# Fitting a nanobody to a bacterial HxlR-type helix-turn-helix protein

The site on this bacterial HTH hxlR-type domain-containing protein poses a mixed chemical problem. Its helices carry nonpolar side chains among acidic ones, while neighbouring strands offer backbone groups for hydrogen bonding. A binder has to cover the nonpolar patches without stranding polar groups away from both water and a partner.

Target sequence: MTRKERKEKYKCSVEYTLSFIGGKWKPIILWHLGIEGTHRYGELKKKLNGINHKMLTQQLKELVEDGLVNRVEYPQIPPKVEYSMTDKGMQFIDILKLMHEWGNNN

Starting nanobody: QVQLQESGGGLVQAGGSLRLSCAASGSIFKPYIMGWYRQAPGKQRELVAHSNSGGYTIYADSVKGRFTISRDNAKNTVYLQMNSLKPEDTAVYYCNANVQRNPYTALAYWGQGTQVTVSS

Predicted complex (target, then binder):
């Protein structure tokens, strides 16, 4: 879905934002990658209590396709599957910090 | 191929300050994320701070208010000003740079590490 199509579909700006990070898992994935940095697939899975492989793979694929997360490669090391925030993905951390603060206080 | 060159580590007394520097060289690509991780003996490597190309910064809670990350995008260089150092900050500090390869993939580069030792 293009940015133009997405804006037309989700006219409420909160709805538009949720189309990127909505659901149980995407905010939590972004939180760990933003606050704790690059993770291997298995490290994320352990921190996301209750997620299965199919769900984590799908969530990461969508975050990558939306430009919020990158797959990370190491030029000098055999390939392994890691994930990191992008420039765009880091823009959500202030929002997630507010969610974290509310959760911590209630 | 990108090379990361770290400097500024050393021995310092508690309450003191150090400034780490890390320059990326050898690539025409600008890193989109640069930052610092640290690893103490027997512990996992942890994020200390990182900054995107636009200057947005994220700090580990344990260093917030004491450490300041800054970057010079023209020089592909990141700095870590470490104030009010504590013995718990003792670790090898690693510079990291992520460079966008394509819309979905980044290449990650790591420095060799610089030792920071904080004596009581």
């Amino acid at each position: 879905m293009t940015r133009k199509e997405r804006k037309e579909k989700y006219k409420c700006s909160v709805e538009y934002t949720l189309s990127f990070i909505g659901g149980k898992w995407k905010p939590i994935i972004l939180w760990h990658l933003g606050i704790e940095g690059t993770h291997r697939y298995g490290e994320l899975k352990k921190k996301l209590n209750g997620i299965n492989h199919k769900m984590l793979t799908q969530q990461l694929k969508e975050l990558v396709e939306d430009g919020l997360v990158n797959r990370v490669e190491y030029p000098q090391i055999p390939p392994k599957v890691e994930y990191s925030m992008t420039d765009k993905g880091m823009q959500f951390i202030d929002i997630l910090k507010l969610m974290h603060e509310w959760g911590n206080n209630n | 191929q990108v090379q990361l060159q770290e400097s500024g580590g050393g021995l310092v007394q508690a309450g003191g300050s150090l400034r780490l520097s890390c320059a990326a060289s050898g690539s025409i690509f600008k890193p989109y994320i640069m930052g610092w991780y640290r690893q103490a003996p027997g512990k996992q490597r942890e994020l200390v701070a990182h900054s995107n190309s636009g200057g947005y910064t994220i700090y580990a809670d344990s260093v917030k208010g004491r450490f300041t990350i800054s970057r010079d995008n023209a020089k592909n260089t990141v700095y870590l000003q470490m104030n009010s150092l504590k013995p718990e900050d003792t670790a090898v500090y690693y510079c990291n740079a992520n460079v966008q390869r394509n819309p979905y993939t980044a290449l990650a580069y790591w420095g060799q590490g610089t030792q920071v030792t904080v004596s009581s």

All structures and binding changes here are computed predictions, unconfirmed by measurement. Residues are numbered sequentially along each chain, with no antibody numbering scheme. Each round edits the binder and compares the result with the baseline, the best design so far.

## Round 1: Gly54 to lysine, Ala108 to glycine

Once lysine is in place of Gly54 and glycine in place of Ala108, predicted affinity is much lower. Gly54, in CDR2, has no steady contact. Ala108, in CDR3, pairs its backbone with target Glu73 and rests against target Tyr74. The variant finds no reliable bound pose, so the contacts cannot identify a cause.

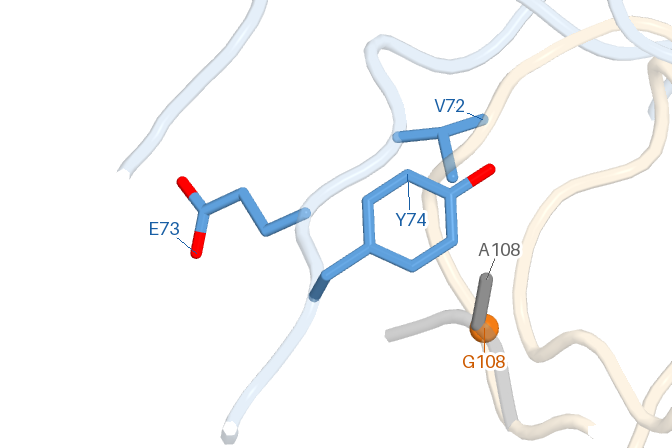
Glycine in place of Ala108, overlaid on the baseline pose near target Val72, Glu73 and Tyr74, with the old side chain gray, the new orange and target residues blue. These views use one predicted model apiece and draw its polar contacts as dashes; the text goes by what most predictions agree on, which may be fewer bonds.

## Round 2: Gly54 to lysine, Tyr104 to lysine

Here lysines in place of Gly54 and Tyr104 sharply lower predicted binding. Tyr104, in CDR3, lies against target Val64 and Glu65 while its backbone bonds to target Asn70 and Arg71. No credible complex emerges. Flexible lysine may be a poor substitute for that broad ring, although the edit is not tested alone.

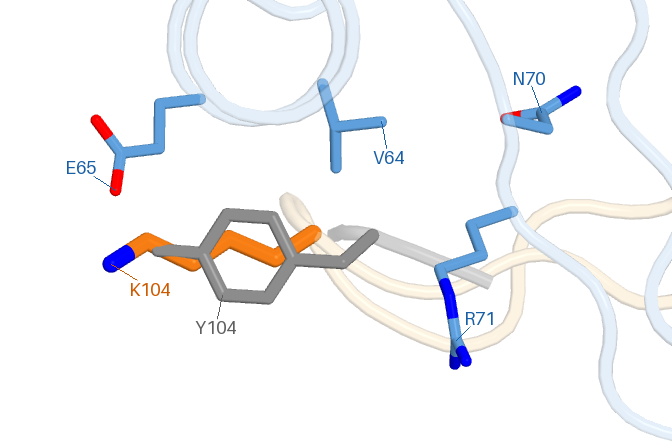
Lysine in place of Tyr104, with target Val64, Glu65, Asn70 and Arg71.

## Round 3: Tyr56 to arginine, Arg101 to leucine

The variant with arginine in place of Tyr56 and leucine in place of Arg101 is predicted to engage the target far less strongly than the baseline. Tyr56, in CDR2, covers target Met90 and Ile93 and hydrogen-bonds to target Asp94. Arg101, in CDR3, forms a salt bridge with target Glu73. Losing both ring and bridge may explain why the pose becomes uncertain.

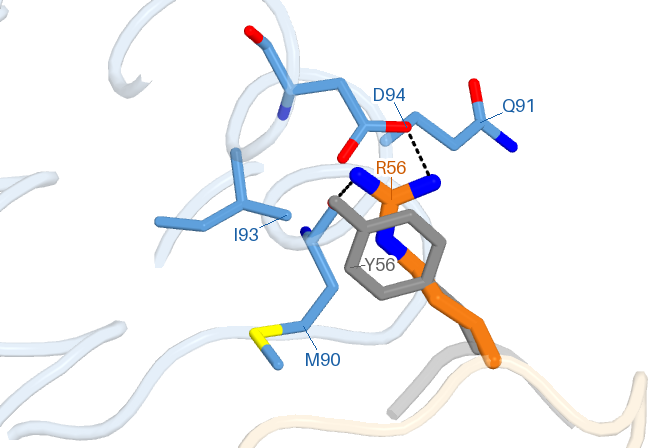
Arginine in place of Tyr56, with target Met90, Ile93 and Asp94.

## Round 4: Ile33 to leucine, Gly54 to lysine

Introducing leucine in place of Ile33 and lysine in place of Gly54 is expected to raise binding. Ile33, in CDR1, sits against target Thr86 and Met90, whereas leucine only grazes target Ser84, Met85 and Met90. Lys54 brushes target Asp87.

Elsewhere, binder Arg45 gains a salt bridge with target Glu82. Binder Asn52 loses its contact with target Met90 and its bond to the backbone of target Asp87, and binder Ile58 leaves target Gly34. Better charge pairing may outweigh these losses, but neither edit can be credited separately. Both enter the baseline.

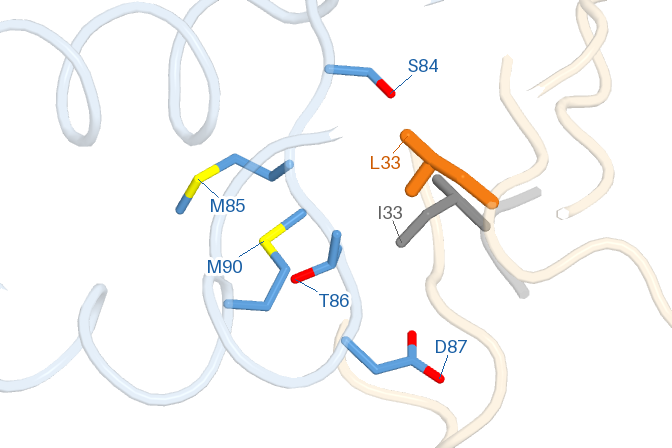
Leucine in place of Ile33, with target Ser84, Met85, Thr86 and Met90.

## Round 5: Ile58 to valine, Ala108 to glycine

With valine in place of Ile58 and glycine in place of Ala108, modelled affinity falls steeply. Ile58, in CDR2, meets target Ile35, and Ala108 meets target Tyr74. Each edit removes just one carbon, yet no dependable pose remains, a result the contacts do not explain.

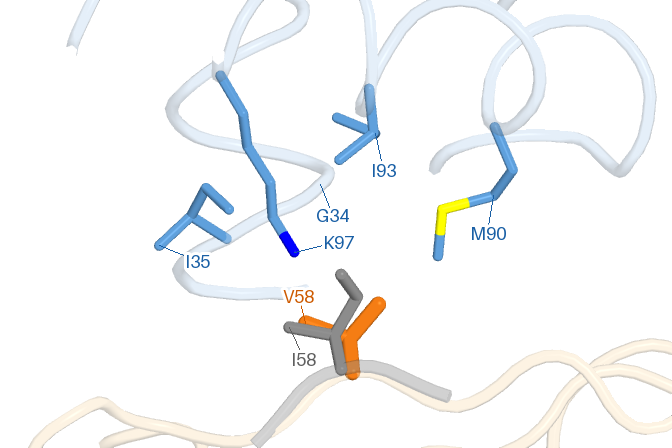
Valine in place of Ile58, overlaid on the baseline pose near target Ile35, Met90 and Ile93.

## Round 6: Phe29 to serine, Ala108 to glycine

Here serine in place of Phe29 and glycine in place of Ala108 greatly lower predicted binding. Phe29, in CDR1, has no lasting target contact, and glycine could in principle keep Ala108's backbone bond to target Glu73. The complex is nevertheless unresolved. Phe29 might support its own loop, but that is conjecture.

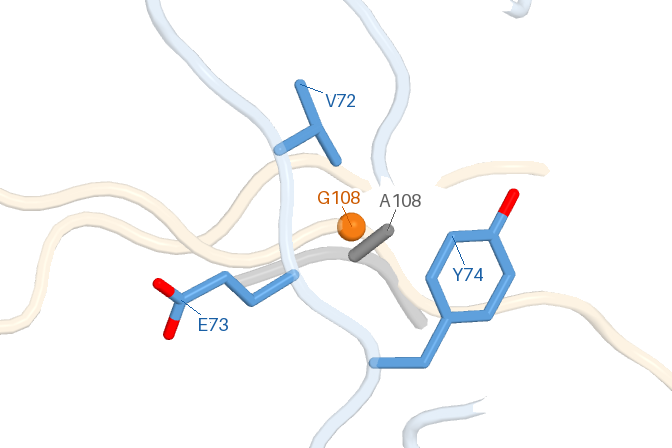
Glycine in place of Ala108, overlaid on the baseline pose near target Glu73 and Tyr74.

## Round 7: Ile58 to glutamate, Pro103 to lysine

The variant with glutamate in place of Ile58 and lysine in place of Pro103 is modelled to bind far less strongly. Ile58 has a nonpolar partner in target Ile35, while Pro103, in CDR3, skims target Asn70. No clear pose forms. A carboxylate probably suits that nonpolar spot poorly, and removing proline may loosen the loop.

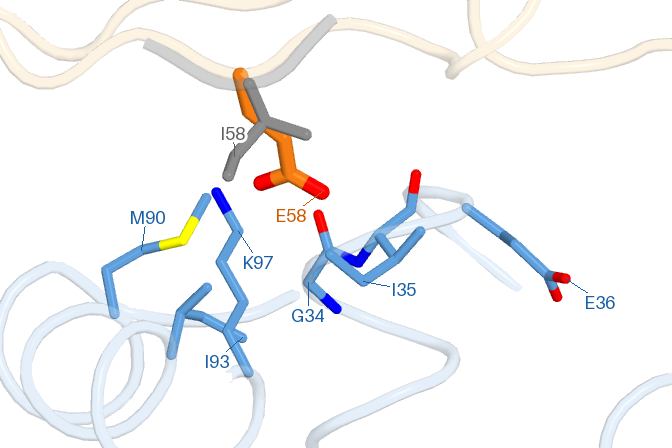
Glutamate in place of Ile58, overlaid on the baseline pose near target Ile35, Glu36 and Lys97.

## Round 8: Tyr56 to glutamate, Tyr109 to aspartate

Introducing glutamate in place of Tyr56 and aspartate in place of Tyr109 is expected to lower binding severely. Tyr56 lies on target Ile93 and bonds to target Asp94, and Tyr109, in CDR3, leans on target Pro75. The variant has no trustworthy pose. It gives up two rings, and Glu56 would probably be repelled by the target's aspartate.

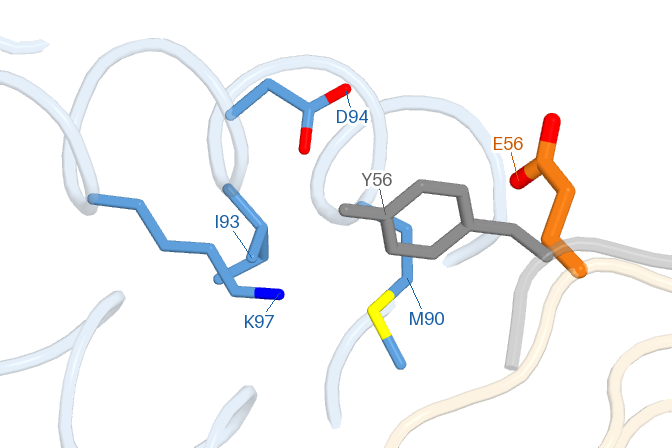
Glutamate in place of Tyr56, overlaid on the baseline pose near target Ile93 and Asp94.

## Round 9: Pro103 to leucine, Leu107 to serine

Once leucine is in place of Pro103 and serine in place of Leu107, computed affinity is much lower. These CDR3 residues make only glancing contact with target Asn70 and Glu73, respectively. So little contact hardly accounts for the loss of a defined pose, which may instead reflect a change in loop shape.

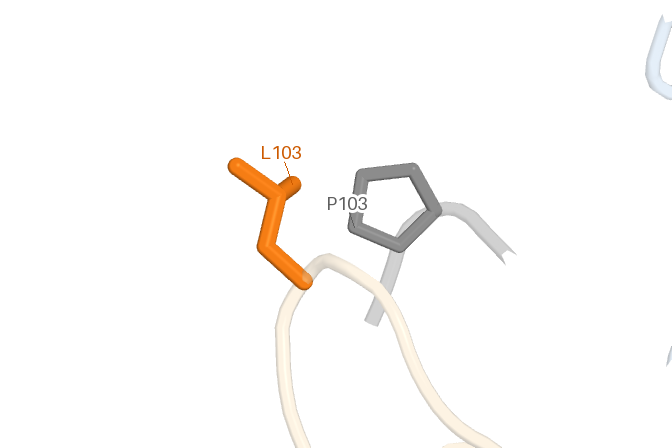
Leucine in place of Pro103, overlaid on the baseline pose, with no target residue close enough to draw.

## Round 10: Tyr32 to phenylalanine, Ser53 to arginine

Here phenylalanine in place of Tyr32 and arginine in place of Ser53 cut predicted binding sharply. Tyr32, in CDR1, hydrogen-bonds to target Asn70 and Ser84, and Ser53, in CDR2, to target Asp87. No convincing complex results. Both edits remove a hydroxyl, and arginine, despite its complementary charge, may be too long for serine's position.

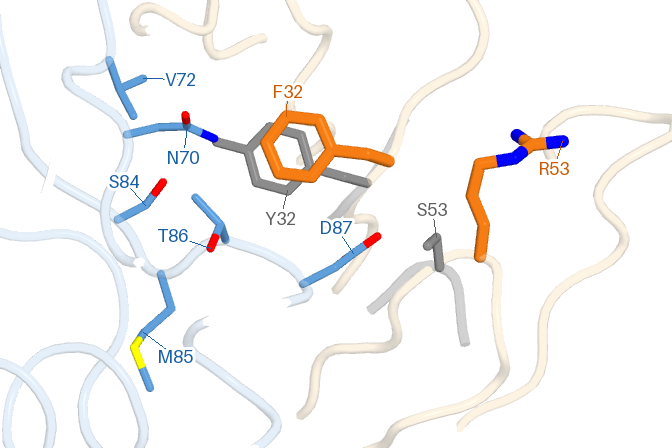
Phenylalanine in place of Tyr32 and arginine in place of Ser53, with target Asn70, Ser84 and Asp87.

## Round 11: Leu33 to tryptophan, Tyr109 to isoleucine

The variant with tryptophan in place of Leu33 and isoleucine in place of Tyr109 is predicted to engage far more weakly. Leu33 lightly touches target Ser84, Met85 and Met90, and Tyr109 rests on target Pro75. The new pose is indeterminate. Tryptophan may crowd its site, while isoleucine lacks a flat face to set against proline.

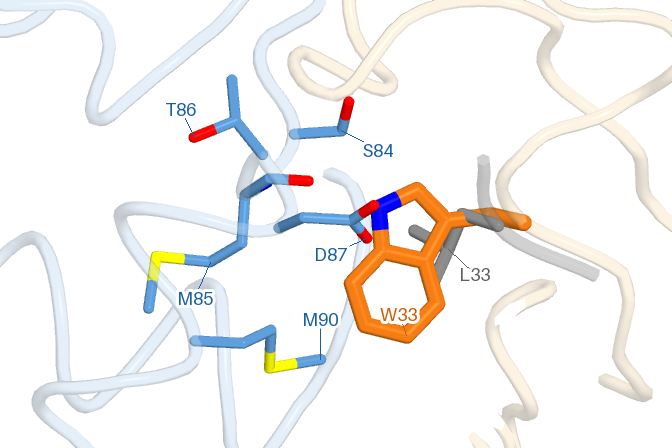
Tryptophan in place of Leu33, overlaid on the baseline pose near target Ser84, Met85 and Met90.

## Round 12: Tyr56 to tryptophan, Tyr109 to histidine

Introducing tryptophan in place of Tyr56 and histidine in place of Tyr109 is expected to lower binding greatly. The tyrosines meet target Ile93 and Asp94 at one position and target Pro75 at the other. Both replacements are aromatic, yet no settled pose appears, suggesting that ring size or the hydroxyl matters in at least one place.

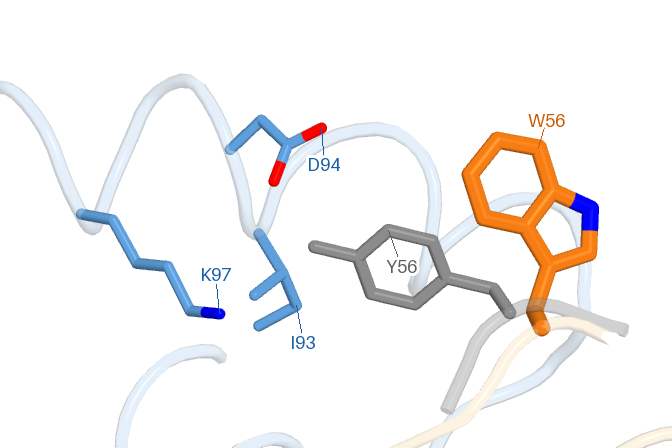
Tryptophan in place of Tyr56, overlaid on the baseline pose near target Ile93, Asp94 and Lys97.

## Round 13: Asn98 to leucine, Ala108 to glycine

With leucine in place of Asn98 and glycine in place of Ala108, predicted affinity is much higher. In CDR3, Asn98's hydrogen bond to target Ser84 gives way to leucine nestling against target Val72. Gly108 loses contact with target Tyr74 but keeps the backbone bond to target Glu73.

Binder Tyr32 shifts a hydrogen bond from target Ser84 to the backbone of target Met85, and binder Tyr37 gains packing against target Thr38. At target Asp87, binder Asn52 gains a bond as the backbone of binder Ser53 loses one.

Covering a valine with leucine plausibly helps by excluding water from nonpolar surface. Yet leucine is not tested alone, and glycine's presence in three weaker variants suggests that context matters. Both edits join the baseline.

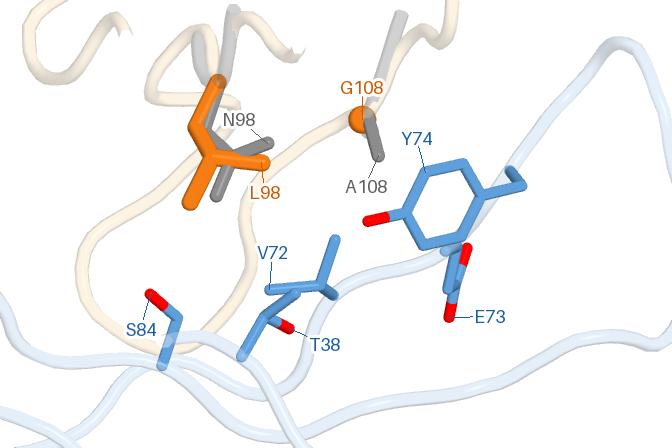
Leucine in place of Asn98 and glycine in place of Ala108, with target Val72, Glu73, Tyr74 and Ser84.

## Round 14: Ile58 to histidine, Tyr109 to leucine

Here histidine in place of Ile58 and leucine in place of Tyr109 lower modelled binding by a wide margin. His58 stays against target Ile35 and adds hydrogen bonds to its backbone and to target Lys97. Leu109 keeps target Pro75 but loses target Gln76. Binder Tyr56 gains target Met90 while giving up target Asp94, and binder Tyr32 gains packing against target Asp87. The new bonds apparently fail to repay the lost contacts and the cost of shedding water.

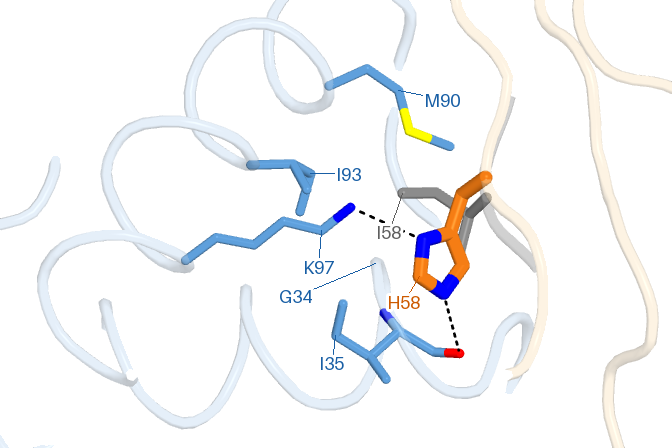
Histidine in place of Ile58, with target Ile35, Ile93 and Lys97.

## Round 15: Thr105 to valine, Gly108 to proline

The variant with valine in place of Thr105 and proline in place of Gly108 is predicted to bind far less strongly. Thr105, in CDR3, just reaches target Asn70 and Arg71, while Gly108 pairs with the backbone of target Glu73. No reliable pose survives. Proline has no amide hydrogen and restricts the backbone, so it may disrupt this pairing.

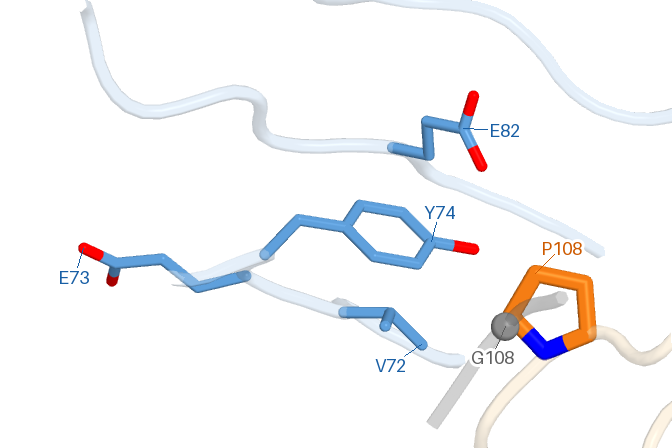
Proline in place of Gly108, with target Val72, Glu73 and Tyr74.

## Round 16: Ile58 to valine, Thr105 to valine

Introducing valines in place of Ile58 and Thr105 is expected to leave binding about the same. Val58 still meets target Ile35, and Val105 now lies against target Glu73. Both retain the branched shape of the residues they replace. This tolerance points to proline as the likelier problem in round 15, and suggests that Val58's effect depends on the surrounding sequence. Neither edit is carried forward.

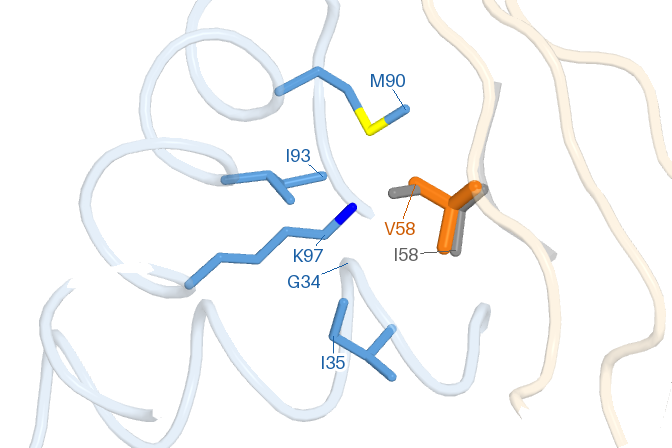
Valine in place of Ile58, with target Ile35, Met90 and Ile93.

## Round 17: Arg101 to glycine, Leu107 to valine

Once glycine is in place of Arg101 and valine in place of Leu107, predicted affinity is lower. Valine preserves leucine's contact with target Pro75, but glycine has no steady partner. The lost salt bridge to target Glu73 is the likeliest cause, though added loop flexibility could contribute.

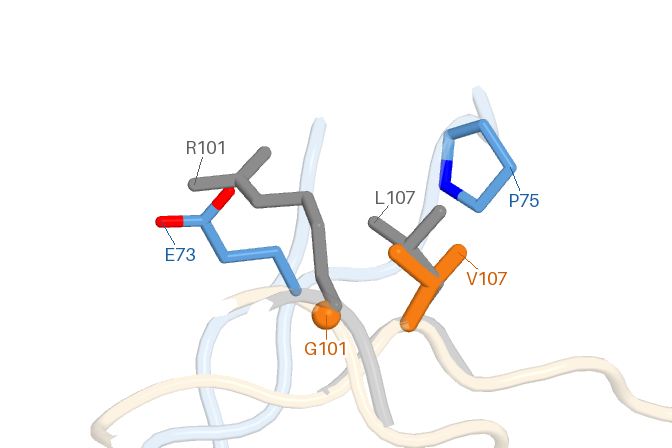
Glycine in place of Arg101 and valine in place of Leu107, with target Glu73 and Pro75.

## Round 18: Leu33 to tyrosine, Leu98 to proline

Here tyrosine in place of Leu33 and proline in place of Leu98 drastically lower computed binding. Leu33 grazes target Ser84, Met85 and Met90, and Leu98 covers target Val72. The variant lacks a credible pose. A large ring at position 33 may again be hard to accommodate, and proline could distort the base of CDR3.

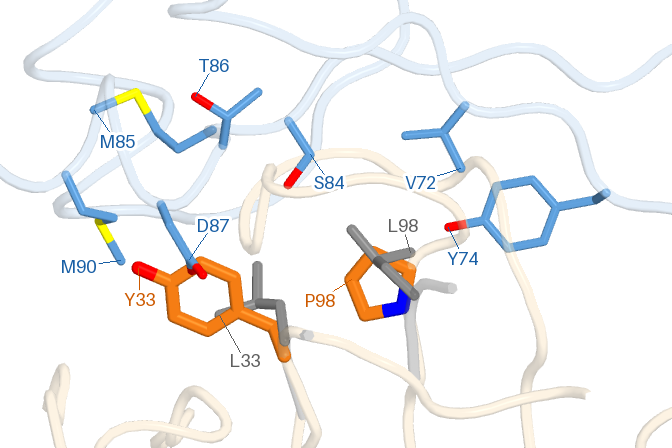
Tyrosine in place of Leu33 and proline in place of Leu98, overlaid on the baseline pose near target Val72, Ser84 and Met90.

## Round 19: Ser53 to threonine, Tyr109 to arginine

The variant with threonine in place of Ser53 and arginine in place of Tyr109 is predicted to engage less strongly. Serine's hydrogen bond to target Asp87 dwindles to a faint contact, perhaps because threonine's methyl group misaligns the hydroxyl. Arg109 retains target Pro75 but loses target Gln76. Binder Tyr56 gains contact with target Met90, apparently without making up the difference.

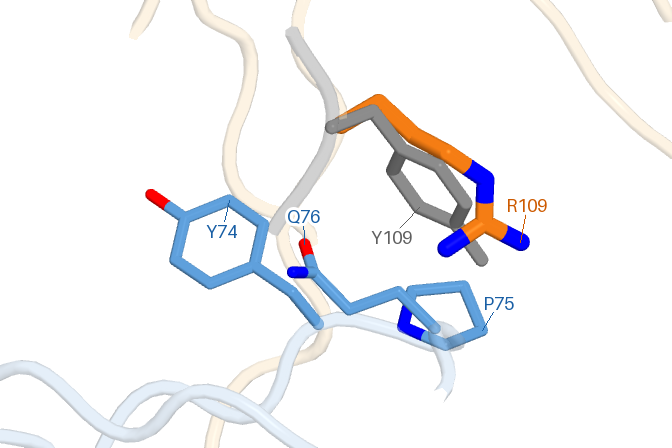
Arginine in place of Tyr109, with target Tyr74, Pro75 and Gln76.

## The final design

The best design is that of round 13, with Leu33, Lys54, Leu98 and Gly108. Its interface is modelled with confidence, and its predicted binding is far stronger than the starting nanobody's.

Final sequence: QVQLQESGGGLVQAGGSLRLSCAASGSIFKPYLMGWYRQAPGKQRELVAHSNSKGYTIYADSVKGRFTISRDNAKNTVYLQMNSLKPEDTAVYYCNALVQRNPYTALGYWGQGTQVTVSS

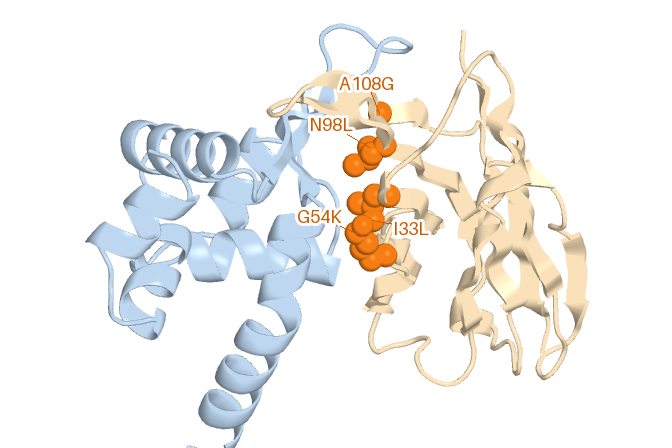
The final complex, with the target pale blue, the binder pale orange and side chains that differ from the start as orange spheres.

## What this target wants from a binder

The predictions favor a CDR3 whose backbone, at binder positions 104, 106 and 108, pairs with target Arg71 and Glu73. Around it they favor leucine at 98 against target Val72, arginine at 101 for target Glu73, and tyrosines at 104 and 109 over target Val64 and Pro75.

On the helical side, the favored binder residues are Tyr56 across target Ile93 and Asp94, a branched nonpolar residue at 58 against target Ile35, and the small hydroxyl of Ser53 for target Asp87. Binder Tyr32 and His50 add hydrogen bonds, and the framework contributes Tyr37, Trp110 and the salt bridge from Arg45 to target Glu82.

The predictions disfavor large rings at binder position 33, charged or polar residues at 58, proline at 98 or 108, and replacement of Pro103 or the contacting tyrosines. Because every edit comes paired with another, these preferences at single positions remain inferences.